Side-chain swaps in a minibinder against a putative phage-related DNA-binding protein

The target is a putative phage-related DNA-binding protein from Burkholderiaceae, or possibly one domain of it: MLTIAPEVLPPAGLSRWAQLAPYLPVCKRTWMKLVEAGRAPQPQRLTQRTTVWRNEDIHAYLRSPASYRVEPTGVE

The starting design is a 77-residue minibinder: MNNKSRRELMEEQGRKLAESFYAAVAEVAPDLLDDMLETSKRNLEDHRKNPGKYGAAAEFFAFVYEAVIERIEREMQ

Here is the predicted structure of the unmutated complex.
Amino acid sequence: MLTIAPEVLPPAGLSRWAQLAPYLPVCKRTWMKLVEAGRAPQPQRLTQRTTVWRNEDIHAYLRSPASYRVEPTGVE
Amino acid sequence: MNNKSRRELMEEQGRKLAESFYAAVAEVAPDLLDDMLETSKRNLEDHRKNPGKYGAAAEFFAFVYEAVIERIEREMQ
């Protein structure tokens, strides 16, 4: 028996909000509040107009959203 | 070894994921649970109408959204 499907997103690469949205029960506004609170993966700004998330981080998040915490490593 | 069917495993994992999503939003942004409910209903409809769009995950996430909807509606009663 397989765990929840690994085909949600490619195992590596970058995804924009539109690619994440089908797998999340929240609108972008709510998602960004979770991001700001350190309870969802931090995005990268690819360009001034393009915000992306690493697929690996999304898979880690989906294993347990309630327990997900961004580690405070951004100041190093 | 557990011989649970694929459906039973999907339902167990989907319910756990739904409760996890709910708990995260209820803790961080409880004023947005209405948005979560609306989004889950929209996503559920989309998954049911367009299963090929989401590949192998479509059945699983449809169940997840059903479970999220039930959880939120229980709290609103």

The binder has three helices. Helix 1 lies against target residues T30, L34, A37, R39 and the patch from Y61 to A66. Helices 2 and 3 meet the target stretch from A21 to C27, which offers both nonpolar side chains and backbone for hydrogen bonding. Helix 3 also reaches the target's N-terminal loop.

All structures and binding outcomes here are predicted, not measured. Each trial is compared with the baseline, the best design so far.

Trial 1. Looking at S20Y with Y65V, the predicted binding verdict is unfavorable. Binder S20 hydrogen bonds to the backbone of target A66, whereas tyrosine bonds to that of target R39. Binder V65 gives up tyrosine's hydrogen bonds to the target backbone at P22, Y23 and L24, and only grazes target P25. Either swap could be responsible.

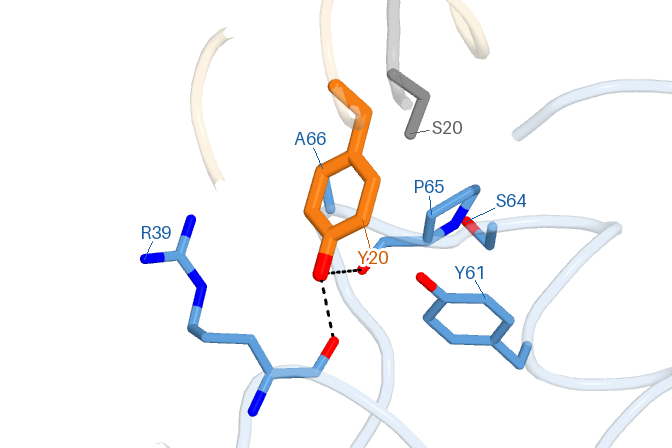
S20Y is shown near target R39, Y61, P65 and A66, with the old side chain gray, the new one orange and target residues blue. In every panel, a dashed line is a polar contact in that particular model; the text goes by what most predictions agree on, which may be fewer bonds.

Trial 2. If the binder is given L17A, it is predicted to bind the target worse. The leucine in helix 1 rests against target P65. Alanine contacts target L2 instead, and binder F60 loses target I4. A methyl group is probably too short to replace leucine's nonpolar contact with the proline.

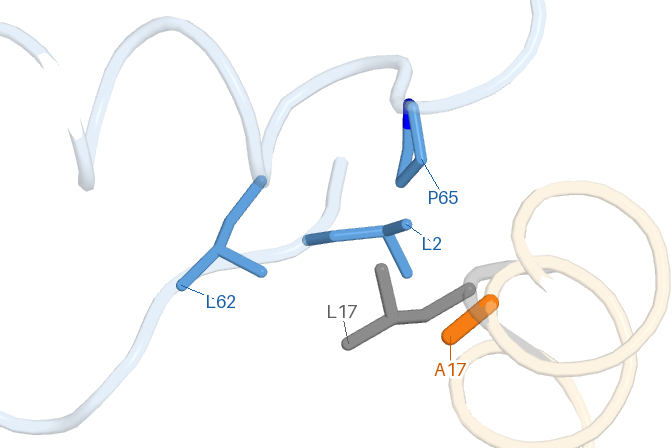
L17A is shown with target L2, L62 and P65.

Trial 3. The computed verdict on Q13H with V68Q is essentially unchanged binding. Binder position 13 trades packing against target I4 for a faint contact with L2, while binder Q68 meets target P25 as valine does. Both positions appear to have some latitude, but neither swap is kept.

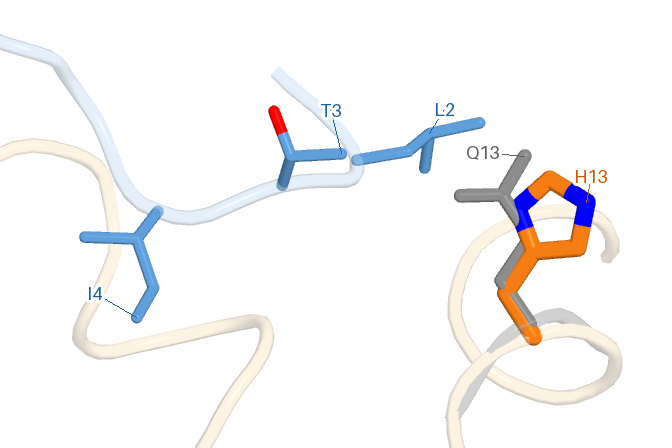
Q13H is shown with target L2, T3 and I4.

Trial 4. As a variant of the baseline, K53L with A57R is a stronger predicted binder. Binder loop residue A57 only brushes target V8, but arginine hydrogen bonds to the backbone of target L2 and T3 and lies against A5. Position 53 makes no stable target contact either way, so arginine is the likelier contributor, though this trial does not isolate it. Both swaps enter the baseline.

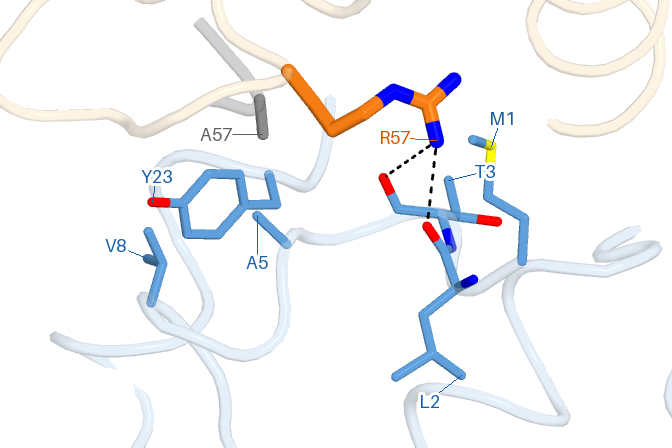
A57R is shown with target L2, T3, A5 and V8.

Trial 5. Against the target, the variant with A24R and L32Y is expected to perform worse than the baseline. Binder A24 hardly reaches the target. Arginine adds a backbone hydrogen bond to target A66 but sits close to target R39, and repulsion between the positive charges may outweigh that gain. Binder Y32 keeps leucine's contacts with target R29, T30 and K33.

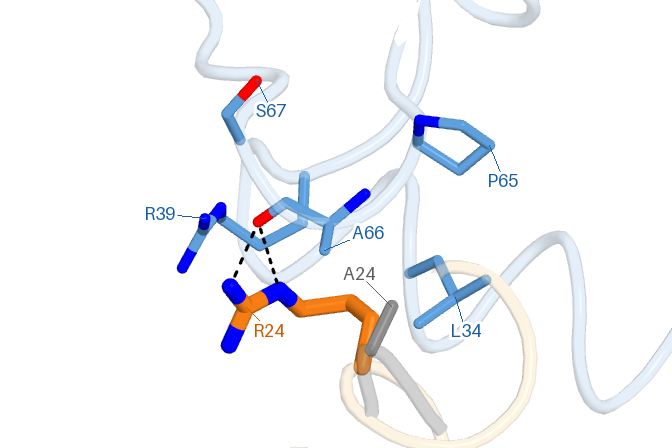
A24R is shown with target L34, R39, P65 and A66.

Trial 6. For F21G, the modelled binding verdict is strongly unfavorable. Binder F21, in helix 1, nestles among target L24, P25, Y61, L62 and P65, while glycine retains only a trace of contact with P65. Removing the ring probably leaves this hydrophobic pocket empty, and glycine may also loosen the helix.

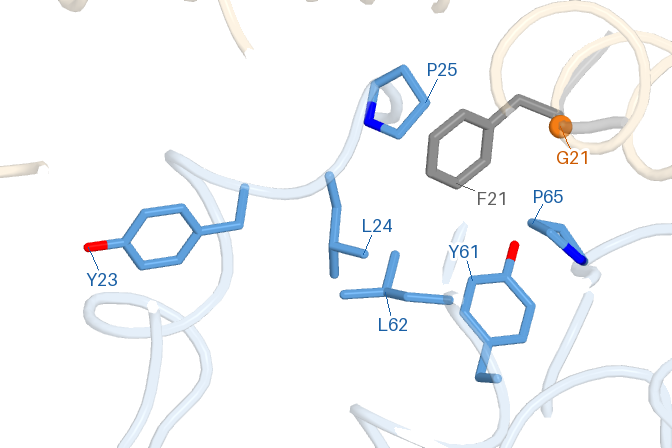
F21G is shown with target L24, P25, Y61, L62 and P65.

Trial 7. Given R57F and Y65E, the binder is predicted to bind far worse. Binder F57 lies against target I4, A5 and V8 but cannot form arginine's hydrogen bonds. Binder E65 still touches target P25 but loses the bonds to the backbone of P22 and L24. A charge in this nonpolar spot is plausibly costly, although the two effects cannot be separated.

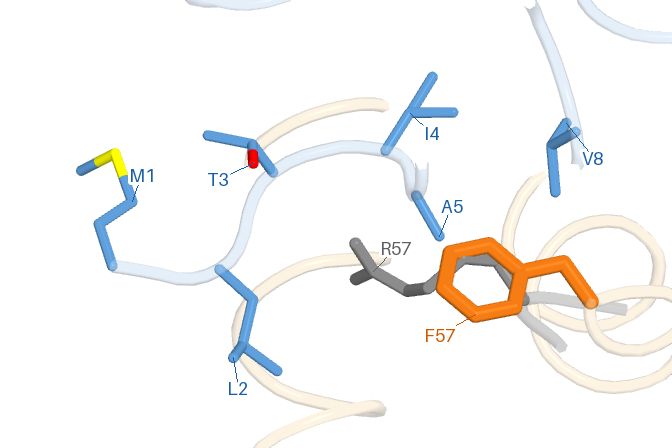
R57F is shown with target L2, T3, I4, A5 and V8.

Trial 8. The predicted verdict on F21M with M36R is greatly reduced binding. In the baseline, binder F21 fills its pocket and M36, in helix 2, contacts target P25. The variant cannot be placed reliably on the target, so its contacts are unknown. Losing the ring and adding a charge beside nonpolar surface are both possible causes.

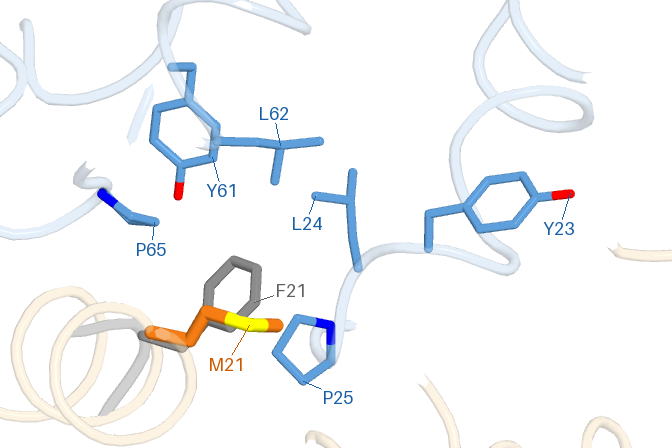
F21M is shown with target L24, P25, Y61, L62 and P65, the variant laid onto the earlier design's pose.

Trial 9. Relative to the baseline, F21Y is a much weaker predicted binder. Tyrosine keeps all of phenylalanine's packing partners and adds a hydrogen bond to the backbone of target Y23, while binder V68 loses target P25. These contacts hardly explain so large a drop. Perhaps the pocket accommodates a buried hydroxyl poorly.

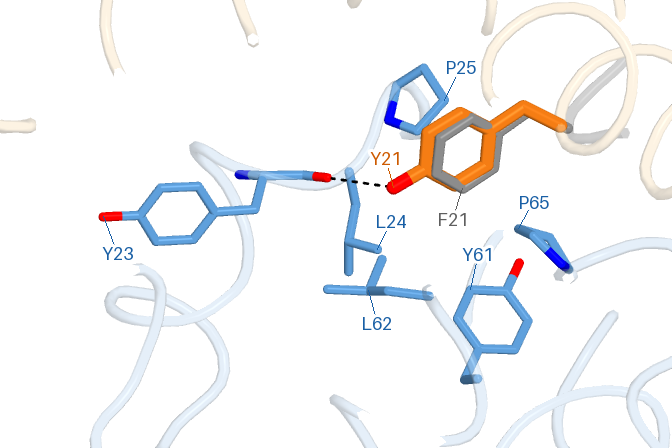
F21Y is shown with target Y23, L24, P25, Y61 and P65.

Trial 10. Against the target, the Y65F variant is computed to perform better than the baseline. Removing the hydroxyl from this helix 3 residue ends its hydrogen bonds to the backbone of target P22 and L24. The ring, already against target P25, now also meets Y23 and L24. Nonpolar fit seems worth more here than those bonds, and Y65F is carried forward.

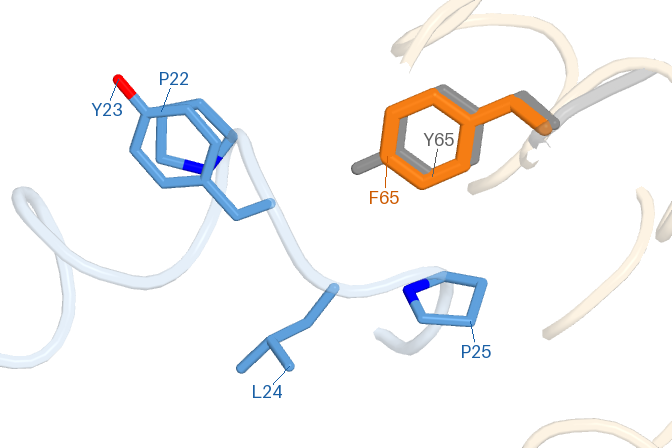
Y65F is shown with target P22, Y23, L24 and P25.

Trial 11. Looking at S20F, the predicted binding verdict is strongly unfavorable. Phenylalanine contacts target Y61, P65 and A66 but forfeits serine's hydrogen bond to the A66 backbone. Its binder neighbor F21 loses target L24 and P65, as in trial 1. A bulky ring at position 20 may therefore disturb how F21 is seated.

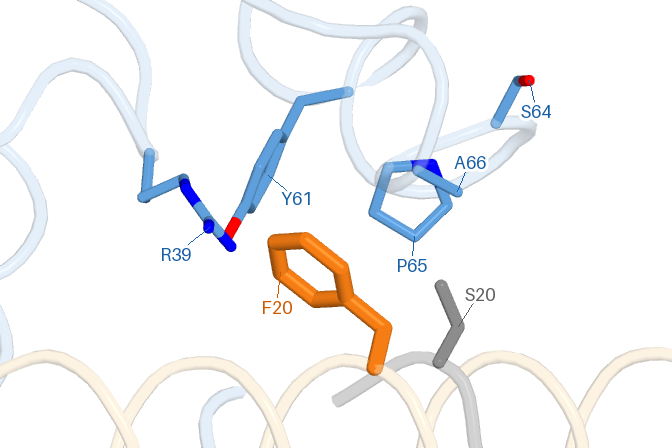
S20F is shown with target R39, Y61, P65 and A66.

Trial 12. If the binder is given L17V and R57H, it is expected to bind much worse. Binder V17 still reaches target P65. Binder H57 keeps the backbone hydrogen bond to target T3 but not the one to L2, and the backbone of binder A56 loses its bond to target E7. A looser hold on the target's N-terminal loop may contribute, as may valine's lower helix propensity.

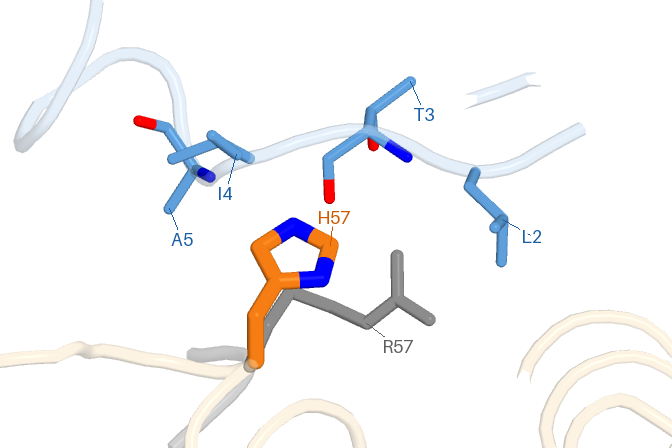
R57H is shown with target L2, T3, I4 and A5.

Trial 13. The modelled verdict on L32F with M36E is sharply reduced binding. Binder F32 keeps target T30 and K33 and adds R29. Binder E36 gives up methionine's contact with target P25 and hydrogen bonds to target T30 and the C27 backbone, while binder T39 loses target P25 and V26. The new bonds may not repay the lost packing and a partly buried charge, though neither swap is tested alone.

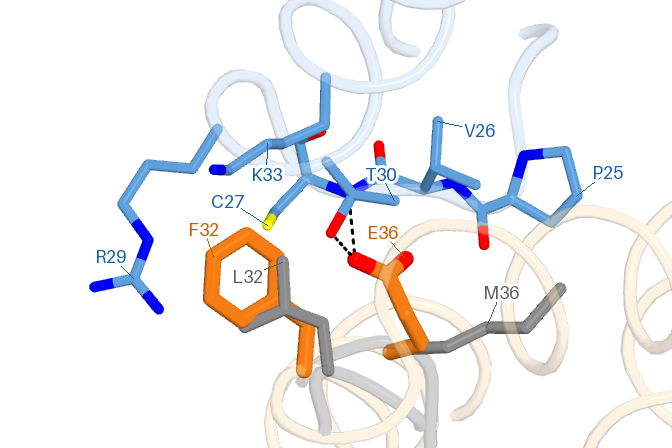
M36E and L32F are shown with target P25, V26, C27, R29, T30 and K33.

Trial 14. As a variant of the baseline, S20Y with F65V is a far weaker predicted binder. Binder F65 covers target Y23, L24 and P25, whereas valine makes no lasting contact. Binder Y20 again trades the backbone bond to target A66 for one to R39, and the binder shifts on the target. Both the added bulk and the missing ring probably contribute.

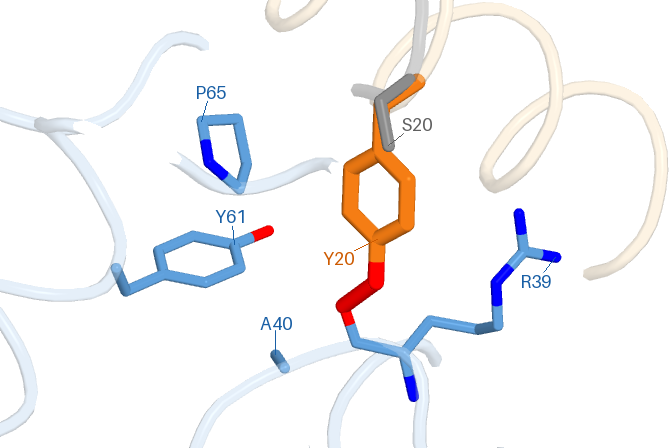
S20Y is shown with target R39, A40, Y61 and P65, the old binder laid onto the new pose.

Trial 15. Against the target, the F61I variant is predicted to perform worse than the baseline. Binder F61, in helix 3, spans target T3, I4 and Y23, while isoleucine reaches only Y23. Binder A56 also loses its bond to target E7. The larger ring appears to bridge the target's N-terminal loop and central stretch.

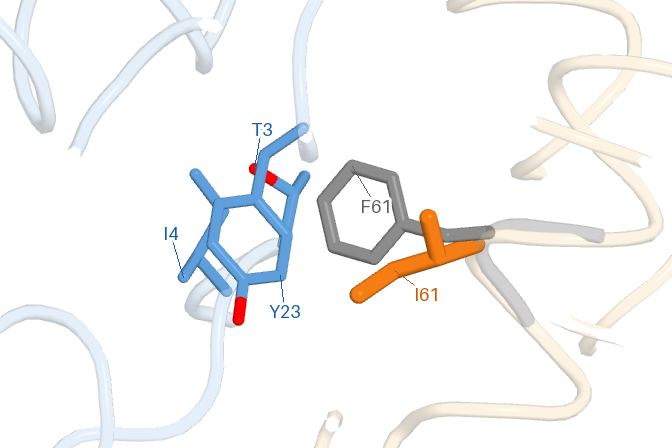
F61I is shown with target T3, I4 and Y23.

Trial 16. For R57N, the computed binding verdict is unfavorable. Asparagine contacts target I4 but loses arginine's bonds to the backbone of target L2 and T3. Binder A56 and F61 also lose target E7 and T3, respectively. This single swap shows that position 57 matters, probably because arginine combines long reach with hydrogen bond donors.

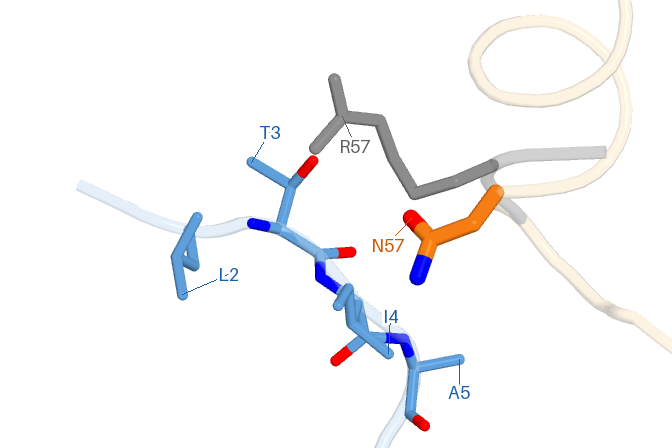
R57N is shown with target L2, T3, I4 and A5.

Trial 17. Given N3K and L53E, the binder is expected to bind about as well as before. Binder position 3 has no persistent target contact, and position 53 only skims target V8 and Y23 as either leucine or glutamate. These loop positions seem too peripheral for charge to matter much, and the baseline stands.

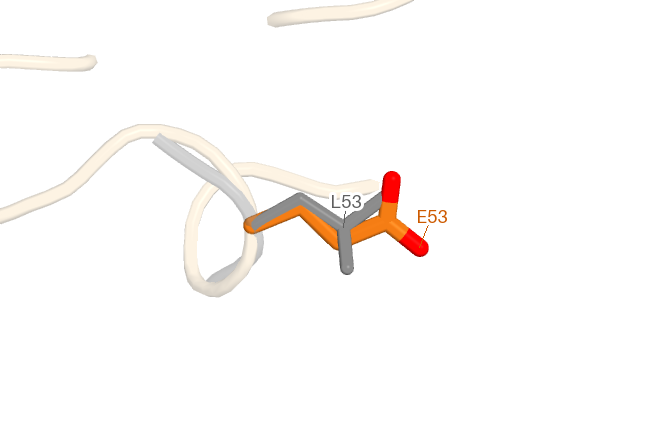
L53E is shown, with no target residue close enough to be drawn.

Trial 18. The predicted verdict on T39K with Y54F is improved binding. Binder T39, in helix 2, hydrogen bonds to the backbone of target C27. Lysine bonds instead to the backbone of target A21 and L24 while still lying along P25 and V26, and binder N43 gives up its own bond to A21. Binder F54 keeps tyrosine's contacts with target P22 and Y23. Lysine changes the contacts more, but either swap could supply the gain, and both are kept.

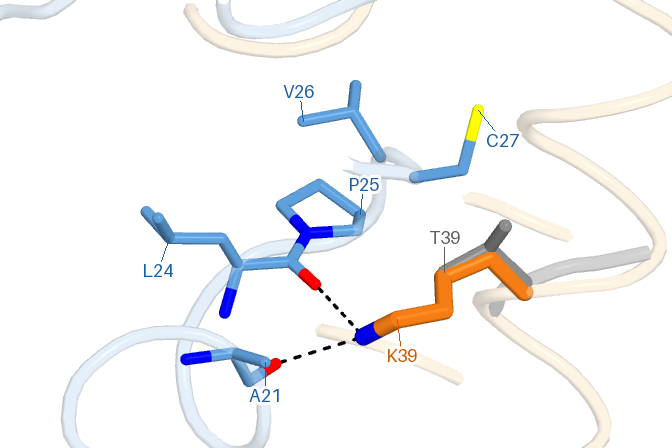
T39K is shown with target A21, L24, P25, V26 and C27.

The best design carries T39K, K53L, Y54F, A57R and Y65F, and is predicted to bind far better than the start, with a confidently modelled interface: MNNKSRRELMEEQGRKLAESFYAAVAEVAPDLLDDMLEKSKRNLEDHRKNPGLFGARAEFFAFVFEAVIERIEREMQ

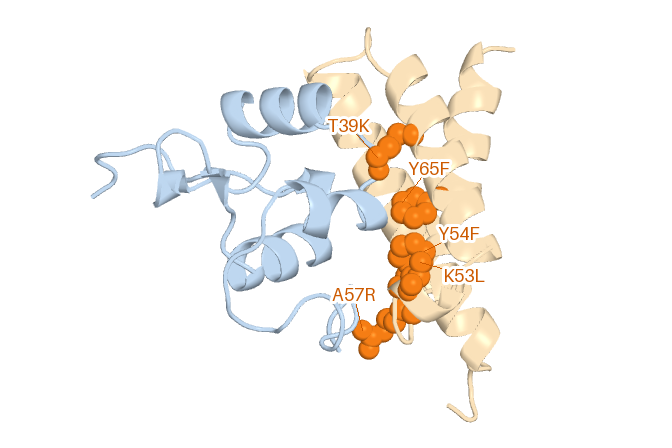
The final complex is shown with the target pale blue, the binder pale orange and the side chains that differ from the start as orange spheres.

Against this target, the predictions favor a core of phenylalanines. Binder F21 fills the pocket formed by target L24, P25, Y61, L62 and P65, binder F65 covers target Y23 and P25, and binder F61 links target Y23 to the N-terminal loop. At both 21 and 65, phenylalanine is preferred to tyrosine, even though the hydroxyl finds hydrogen bonds. Binder L17, M36 and F54 extend the nonpolar surface.

Around that core, the predictions favor side chains that hydrogen bond to the target's backbone: a small serine at binder position 20, a long arginine at 57 and, on the evidence of a paired swap, lysine at 39. Binder E27 and D35 form salt bridges with target R39 and R29, though their value is untested.

The predictions disfavor a bulky ring at binder position 20 and smaller side chains at 17, 21 or 61. Paired swaps also argue against valine at 65, charges at 36 or 65, and arginine at 24 beside target R39. Binder positions 3, 13, 53 and 68 appear to tolerate the swaps tried.